Edits to a nanobody against the ribonuclease P protein component

The target was the ribonuclease P protein component of Francisella tularensis, with the sequence: NILDKSEIQQAFDSVENKLRTLHFTFLLAKRNIKDPGLCVILTKKYIKKATKRNLCRRIIKESFLLHKDLLDHKSLIVLSKKT

The starting nanobody, numbered sequentially rather than by an antibody scheme, was: QVQLVESGGGSVQAGGSLRLSCAASGNIDSIYLMGWFRQAPGKEREGVAALIWETGTPYYADSVKGRFTVSLDNAKNTVYLQMNSLKPEDTALYYCAASEIDYTYRPFNRWMYDYWGQGTQVTVSA

Predicted complex (target, then binder):
Amino acid sequence: NILDKSEIQQAFDSVENKLRTLHFTFLLAKRNIKDPGLCVILTKKYIKKATKRNLCRRIIKESFLLHKDLLDHKSLIVLSKKT
Amino acid sequence: QVQLVESGGGSVQAGGSLRLSCAASGNIDSIYLMGWFRQAPGKEREGVAALIWETGTPYYADSVKGRFTVSLDNAKNTVYLQMNSLKPEDTALYYCAASEIDYTYRPFNRWMYDYWGQGTQVTVSA
């Protein structure tokens, strides 16, 4: 479930865990609803080609949907990072 | 890795001034945002000031606007926090932090920051 503006604000206020990889930071936030939420923020500064950003969004969304059962009551925020 | 070392803390009477320094070393090219946080005894850590490394664009918490100034010396890779008109409620352990994330929605959200200094104590007596 893709988060709307207010859900994004709540998610950032409720972060409980972080995982850093080479290209992405994943923030895990508490969510009062069982159905998990997703927010993907990829900046043009770090991933310059739109086709690559769209590919990354698709892969992230597909992985999120495949593993939703692991994310009950959670929102996942995915951020691009400087490498 | 980025290493951060704070200095400049101390004791001062209300109305006085202090200047904190945060020297950054290591992979400093990866830094996007620098922040200053503080934690008083029995309270949660709170953001005080931040700046964007590349542009120097500053952000301030409402409680310190007009009294504190954050700045960057690019030659020394050092961020400063000039604290004027200090009040007893400014007493806290002050931390410097750095973020590699190019997203400033919440510059005072501690989860955005990846590297932290050890902290420097500021004590303001009445």
């Amino acid at each position: 479930n893709i988060l709307d503006k207010s859900e994004i604000q709540q998610a950032f206020d409720s972060v409980e865990n972080k995982l850093r990889t080479l290209h992405f930071t994943f923030l895990l936030a508490k969510r009062n609803i069982k159905d998990p939420g997703l927010c993907v923020i990829l900046t043009k500064k770090y991933i310059k080609k739109a086709t690559k950003r769209n590919l990354c969004r698709r892969i992230i969304k597909e992985s999120f949907l495949l593993h939703k059962d692991l994310l009950d009551h959670k929102s996942l925020i995915v951020l691009s990072k400087k490498t | 890795q980025v290493q951060l070392v704070e200095s400049g803390g101390g004791s001062v009477q209300a109305g006085g001034s202090l200047r904190l320094s945060c020297a950054a070393s290591g992979n400093i090219d990866s830094i996007y945002l620098m922040g200053w946080f503080r934690q008083a005894p029995g309270k949660e850590r709170e953001g005080v000031a931040a700046l964007i490394w590349e542009t120097g664009t500053p952000y301030y918490a409402d409680s310190v606007k007009g009294r504190f100034t954050v700045s960057l010396d690019n030659a020394k890779n050092t961020v400063y926090l000039q604290m004027n008109s200090l009040k007893p409620e400014d007493t806290a352990l002050y931390y410097c932090a750095a973020s590699e994330i190019d997203y400033t929605y919440r510059p005072f959200n501690r989860w955005m920051y990846d590297y932290w200094g050890q902290g420097t104590q500021v004590t303001v007596s009445a």

All structures, and all judgments of how an edit affected binding, were computed rather than measured.

The first mutant changed binder Trp111 to Thr in CDR3. The tryptophan had lain against target Val15, Glu16, Asn17 and Lys18, hydrogen bonding to the Val15 backbone and, through its own backbone, to Lys18. The predicted binding outlook was negative, and the starting design remained the baseline. No reliable pose emerged, but threonine was probably too small to cover this stretch of the target.

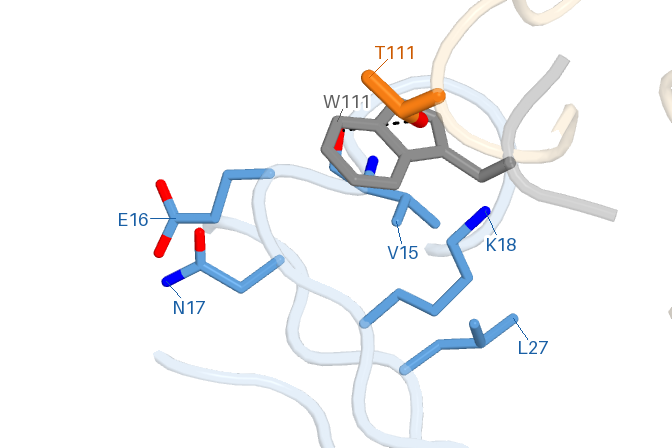
Binder Trp111 to Thr, with the old side chain in gray, the new one in orange, and target Val15, Glu16, Asn17, Lys18 and Leu27 in blue. Throughout, dashed lines are the polar contacts of just the one model drawn; the text goes by what most predictions agree on, which may be fewer bonds.

The second mutant changed Glu54 to Gln in CDR2, where the glutamate had formed a salt bridge with target Lys45. With this edit in place, the modelled binder appeared to underperform the baseline. Its placement was uncertain, though a neutral amide would be expected to attract the lysine less than a carboxylate.

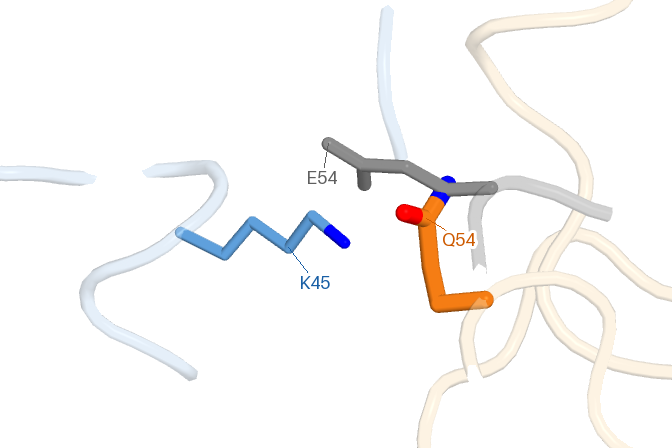
Binder Glu54 to Gln beside target Lys45.

The third mutant paired Asp29 to His in CDR1 with Ile101 to Tyr in CDR3. The Asp29 backbone had hydrogen bonded to target Lys82, and Ile101 had rested on target Thr25 and Leu79. The prediction suggested that this binder might well bind far less avidly than the baseline. It had no dependable pose. The tyrosine ring may have crowded the site, but neither edit was tested alone.

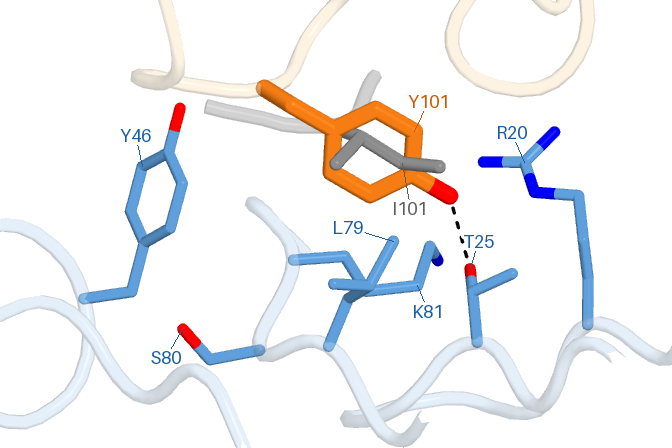
Binder Ile101 to Tyr among target residues including Thr25, Tyr46 and Leu79.

The fourth mutant combined Asp29 to Trp, Ile101 to Phe, Asp102 to Trp and Trp111 to Phe. These binder residues had touched, respectively, target Lys82, Thr25 and Leu79, Lys45 and Tyr46, and the stretch from Val15 to Lys18. For this combination, predicted binding was far looser than the baseline's. The complex could not be modelled with confidence. Added bulk at 101 and 102 and a smaller ring at 111 could each have contributed.

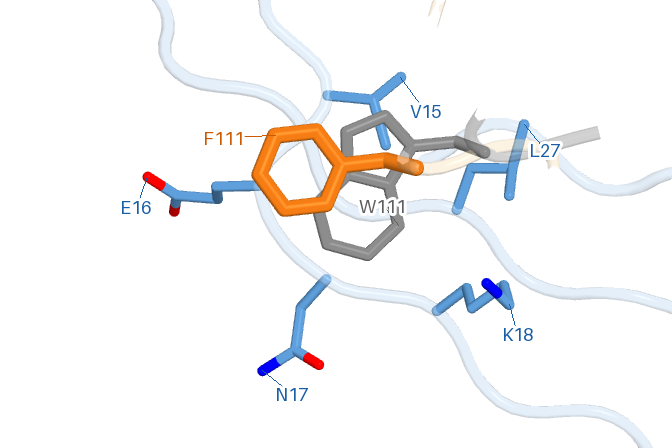
Binder Trp111 to Phe with target Val15 through Lys18 and Leu27.

The fifth mutant changed Asp102 to Asn and Tyr115 to Arg, both in CDR3. Asp102 had leaned on target Lys45 and Tyr46, while Tyr115 had only grazed target Arg20. The binder bearing these edits fell short of the baseline in the prediction. No trustworthy contacts could be read, but both edits made the binder more positive near basic target residues, which may have been unfavorable.

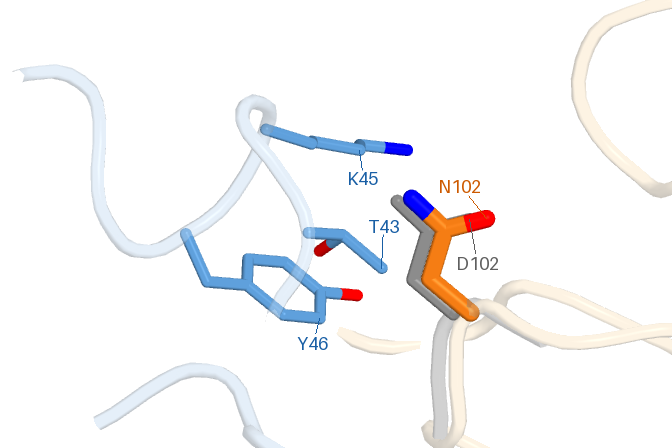
Binder Asp102 to Asn near target Thr43, Lys45 and Tyr46.

The sixth mutant changed Asp29 to Glu, at the CDR1 position whose backbone bonded to target Lys82. The computed binding outlook was neutral, and the baseline was kept. Glu29 made the same bond, as might be expected when the contact used the main chain and the charge was conserved.

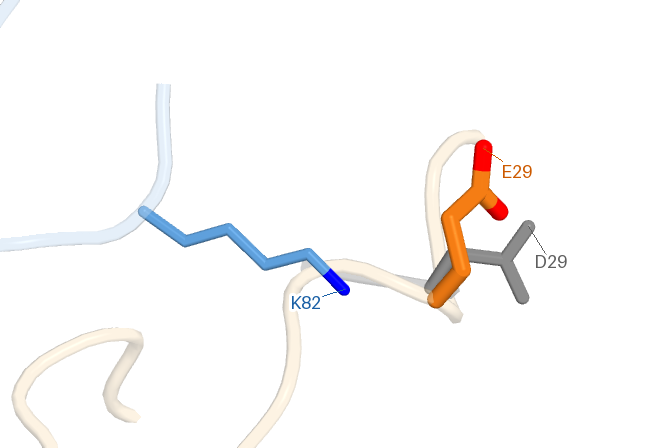
Binder Asp29 to Glu beside target Lys82.

The seventh mutant changed Ile101 to Val and Asp102 to Val. The isoleucine had contacted target Thr25 and Leu79, and the aspartate target Lys45 and Tyr46. With both valines in place, the modelled binder appeared to outbind the baseline, and it became the new baseline. Val101 kept the same partners, while Val102 nestled against target Thr43, Tyr46, Lys81 and Lys82 and formed a backbone-to-backbone hydrogen bond with Ser80. Binder Tyr32 gained contact with target Tyr46 and Lys82, and binder Glu54 hydrogen bonded to that same tyrosine, although binder Tyr105 let go of target Gln9 and Phe12. Valine favors an extended backbone, which may have helped CDR3 pair with the target strand, but the two edits were not separated.

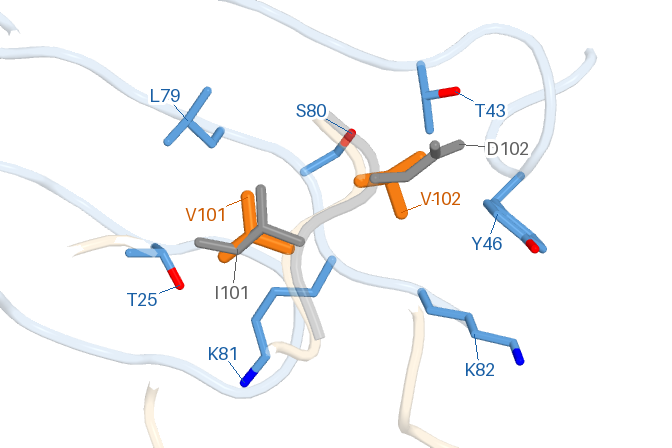
Binder Ile101 to Val and Asp102 to Val with target Thr25, Thr43, Tyr46 and Leu79 through Lys82.

The eighth mutant changed Pro58 to Thr, at a CDR2 position with no lasting target contact. Here, predicted binding was looser than the baseline's. Thr58 made no stable contact either. Binder Tyr32 lost target Tyr46, binder Arg106 traded target Phe12 for a salt bridge with Asp13, and binder Tyr105 regained target Gln9. These mixed shifts did not clearly explain the result, though proline may have helped hold the binder's shape.

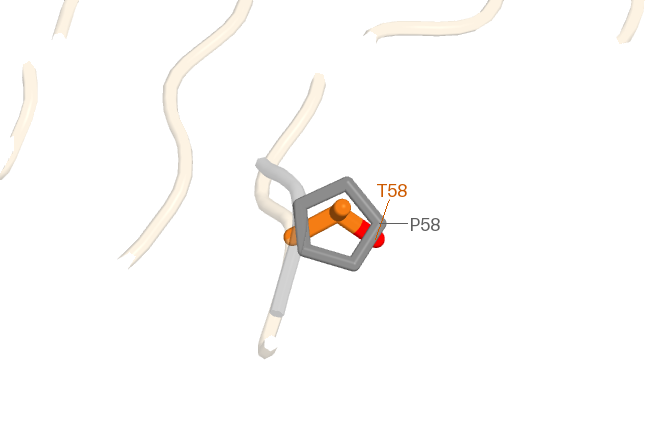
Binder Pro58 to Thr, with no target residue near enough to draw.

The ninth mutant changed Tyr103 to Met and Tyr113 to Leu in CDR3. Tyr103 had sat on the hydrophobic patch of target Phe12, Ile41 and Leu79, and the Tyr113 backbone had bonded to target Lys18. The binder bearing this pair was predicted to perform far below the baseline. Leu113 kept the backbone bond, whereas Met103 reached only Ile41 and Leu79, and binder Tyr105 replaced binder Arg106 against target Phe12. Losing the ring at 103 was a plausible cause, although the edit at 113 could not be excluded.

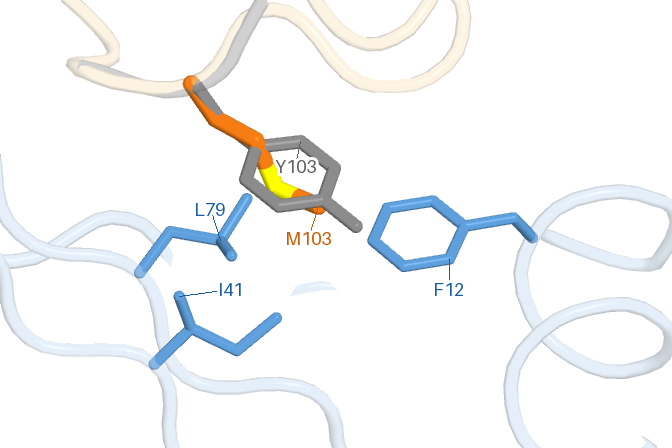
Binder Tyr103 to Met with target Phe12, Ile41 and Leu79.

The tenth mutant combined Asp29 to Lys, Val102 to Ile, Trp111 to Tyr and Asp114 to Asn. Asp29 had bonded to target Lys82, Val102 had paired with target Ser80, Trp111 had covered target Val15 through Lys18, and Asp114 in CDR3 had formed salt bridges with target Lys18 and Arg20. The predicted binding outlook was strongly negative relative to the baseline. No convincing pose was found. Removing acids and adding a lysine opposite a basic surface probably hurt, though the changes in shape may also have mattered.

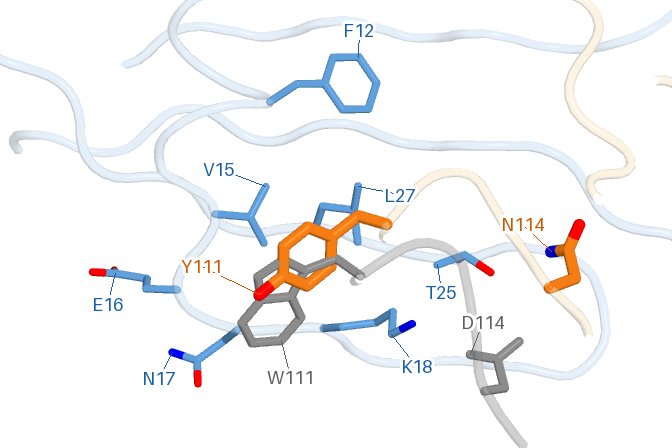
Binder Trp111 to Tyr and Asp114 to Asn with target residues including Phe12 and Val15 through Lys18.

The eleventh mutant carried Asp29 to Asn, Tyr32 to Gln, Val101 to Tyr and Tyr115 to Ser. In the baseline, Asp29 bonded to target Lys82, Tyr32 in CDR1 touched target Tyr46 and Lys82, Val101 touched target Thr25 and Leu79, and Tyr115 hydrogen bonded to target Arg20. With these edits, the binder was expected to bind much less avidly. Its pose was unresolved. As in earlier mutants with a ring at 101, crowding was possible, but other edits were again present.

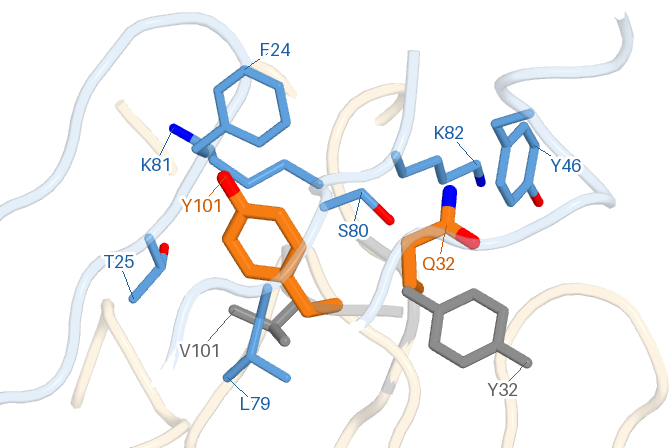
Binder Val101 to Tyr and Tyr32 to Gln, laid onto the baseline's pose, with target residues including Thr25, Tyr46, Leu79 and Lys82.

The twelfth mutant changed Val102 to Asp and Asn109 to Ser in CDR3. Val102 had paired with target Ser80 amid Thr43, Tyr46, Lys81 and Lys82, and Asn109 had hydrogen bonded to the backbone of target Phe12. For this pair, computed binding was much looser than the baseline's. Asp102 bonded to target Thr43 and still touched Tyr46, but lost Ser80, Lys81 and Lys82, while binder Ser109 merely brushed target Phe12. The contacts that binder Tyr32 and Glu54 had gained with the valines also disappeared. This supported a role for Val102, although serine may also have been too short to replace Asn109.

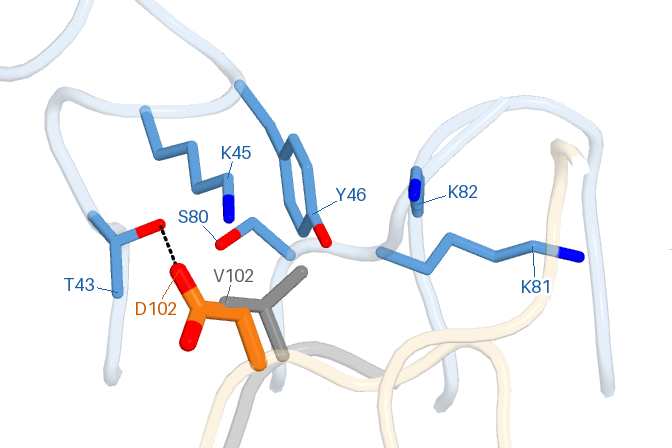
Binder Val102 to Asp with target Thr43, Lys45, Tyr46 and Ser80 through Lys82.

The thirteenth mutant changed Thr104 to Pro, at a CDR3 position that did not consistently touch the target. The binder bearing it outperformed the baseline in the prediction, and the edit was carried forward. Pro104 also made no persistent contact, and binder Tyr32 lost target Tyr46, so the contacts did not explain the gain. Proline may have stiffened the loop beside binder Tyr103 in a suitable shape.

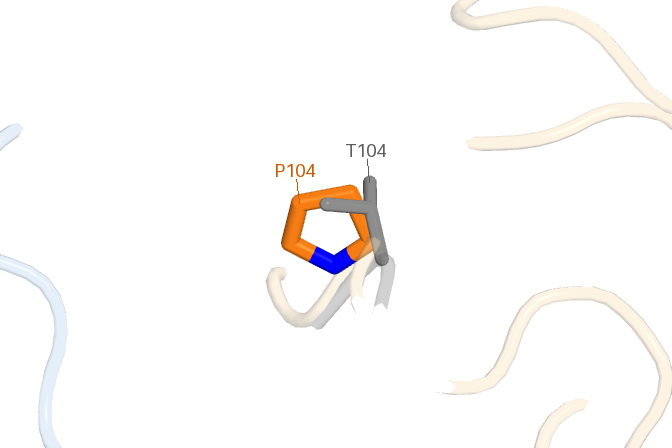
Binder Thr104 to Pro, with no target residue close enough to show.

The fourteenth mutant combined Tyr32 to Glu, Val101 to Ala, Tyr113 to Ile and Asp114 to Glu. Tyr32 had lightly touched target Lys82, Val101 had rested on target Thr25 and Leu79, the Tyr113 backbone had bonded to target Lys18, and Asp114 had bridged target Lys18 and Arg20. The computed outlook was far poorer than the baseline's. The binder shifted, with Glu32 taking over from Glu54 as the salt bridge partner of target Lys45 and Ala101 moving to target Tyr46. Ile113 and Glu114 barely reached the target, and the CDR1 backbone bonds to target Lys82 were lost. New contacts by binder Glu100 and Tyr103 apparently could not offset disturbing several anchors at once.

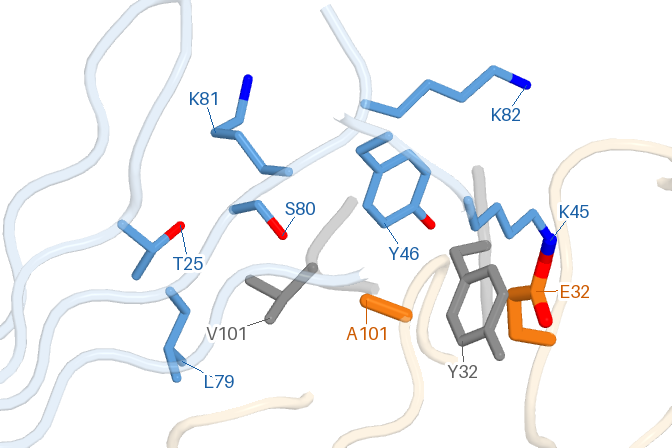
Binder Val101 to Ala and Tyr32 to Glu with target residues including Thr25, Lys45, Tyr46 and Leu79.

The fifteenth mutant combined Thr55 to Gly in CDR2 with Glu100 to Gln, Tyr105 to Gly and Met112 to Leu in CDR3. Thr55 and Tyr105 had lacked stable contacts, and Met112 had touched target Phe12 and Leu79. Glu100 had formed salt bridges with target Arg20 and Lys81 and paired its backbone with that of Lys82. With these edits in place, the modelled binder appeared to outbind the baseline, and all four were retained. Gln100 gave up the salt bridges but kept the backbone pairing and hydrogen bonded to target Lys81, while Leu112 only skimmed target Leu27 and Leu79. Binder Arg106 gained contact with target Gln9, and binder Glu54 lost its bond to target Tyr46. The contacts offered no clear explanation. The glycines may have eased loop strain, but no single edit could be credited.

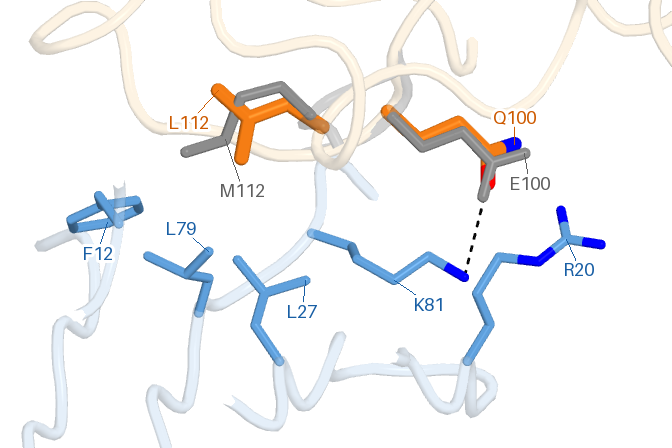
Binder Glu100 to Gln and Met112 to Leu with target Phe12, Arg20, Leu27, Leu79 and Lys81.

The sixteenth mutant changed Tyr103 to Trp, where the tyrosine had covered target Phe12, Ile41 and Leu79. By prediction, this binder might well bind less avidly than the baseline. Trp103 touched the same patch, but binder Tyr32, Gln100 and Arg106 lost interactions with target Lys82, Lys81 and Gln9, respectively. The larger ring may have nudged the surrounding loops out of position.

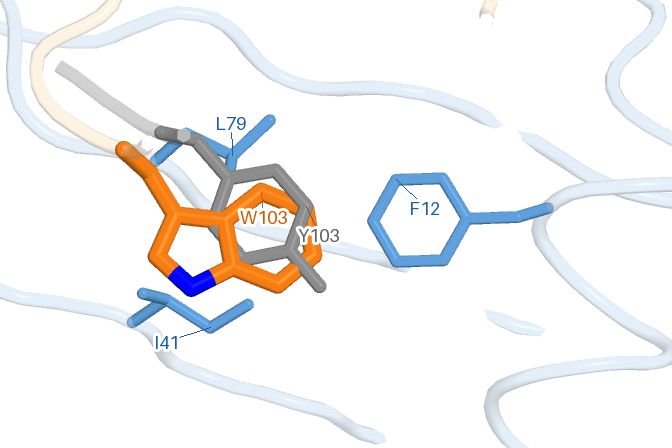
Binder Tyr103 to Trp with target Phe12, Ile41 and Leu79.

The best design overall was the fifteenth mutant, which carried Thr55 to Gly, Glu100 to Gln, Ile101 to Val, Asp102 to Val, Thr104 to Pro, Tyr105 to Gly and Met112 to Leu. It was predicted to bind far better than the starting nanobody, with a confidently modelled interface.

Its sequence was: QVQLVESGGGSVQAGGSLRLSCAASGNIDSIYLMGWFRQAPGKEREGVAALIWEGGTPYYADSVKGRFTVSLDNAKNTVYLQMNSLKPEDTALYYCAASQVVYPGRPFNRWLYDYWGQGTQVTVSA

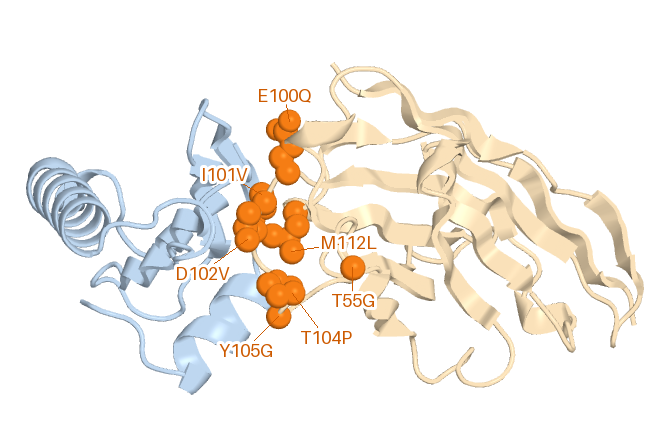
The whole final complex, with the target in pale blue, the binder in pale orange and the side chains that differ from the start as orange spheres.

The predictions favored a binder whose CDR3 paired its backbone with target Ser80 and Lys82, through positions 102 and 100. They favored compact branched side chains at 101 and 102, with valines lying against target Thr25 and Leu79 and against Thr43 and Tyr46. Binder Tyr103 suited the patch of target Phe12, Ile41 and Leu79, binder Trp111 covered target Val15 through Lys18, and binder Asn109 reached the backbone of target Phe12. Around this core, acids at binder positions 54 and 114 met target Lys45 and Lys82 on one side and Lys18 and Arg20 on the other, while binder positions 29, 31 and 113 contributed through their backbones. Prolines at 58 and 104 were favored even without direct contacts.

Single edits argued against neutralizing binder Glu54, shrinking Trp111 to threonine, enlarging Tyr103 to tryptophan or replacing Pro58 with threonine. Less certainly, because the edits came in groups, the predictions also disfavored aromatic rings or alanine at 101, aspartate at 102, methionine at 103 and changes to Asp114. Added positive charge near this basic surface was generally disfavored, although the best design accommodated a neutral glutamine at 100.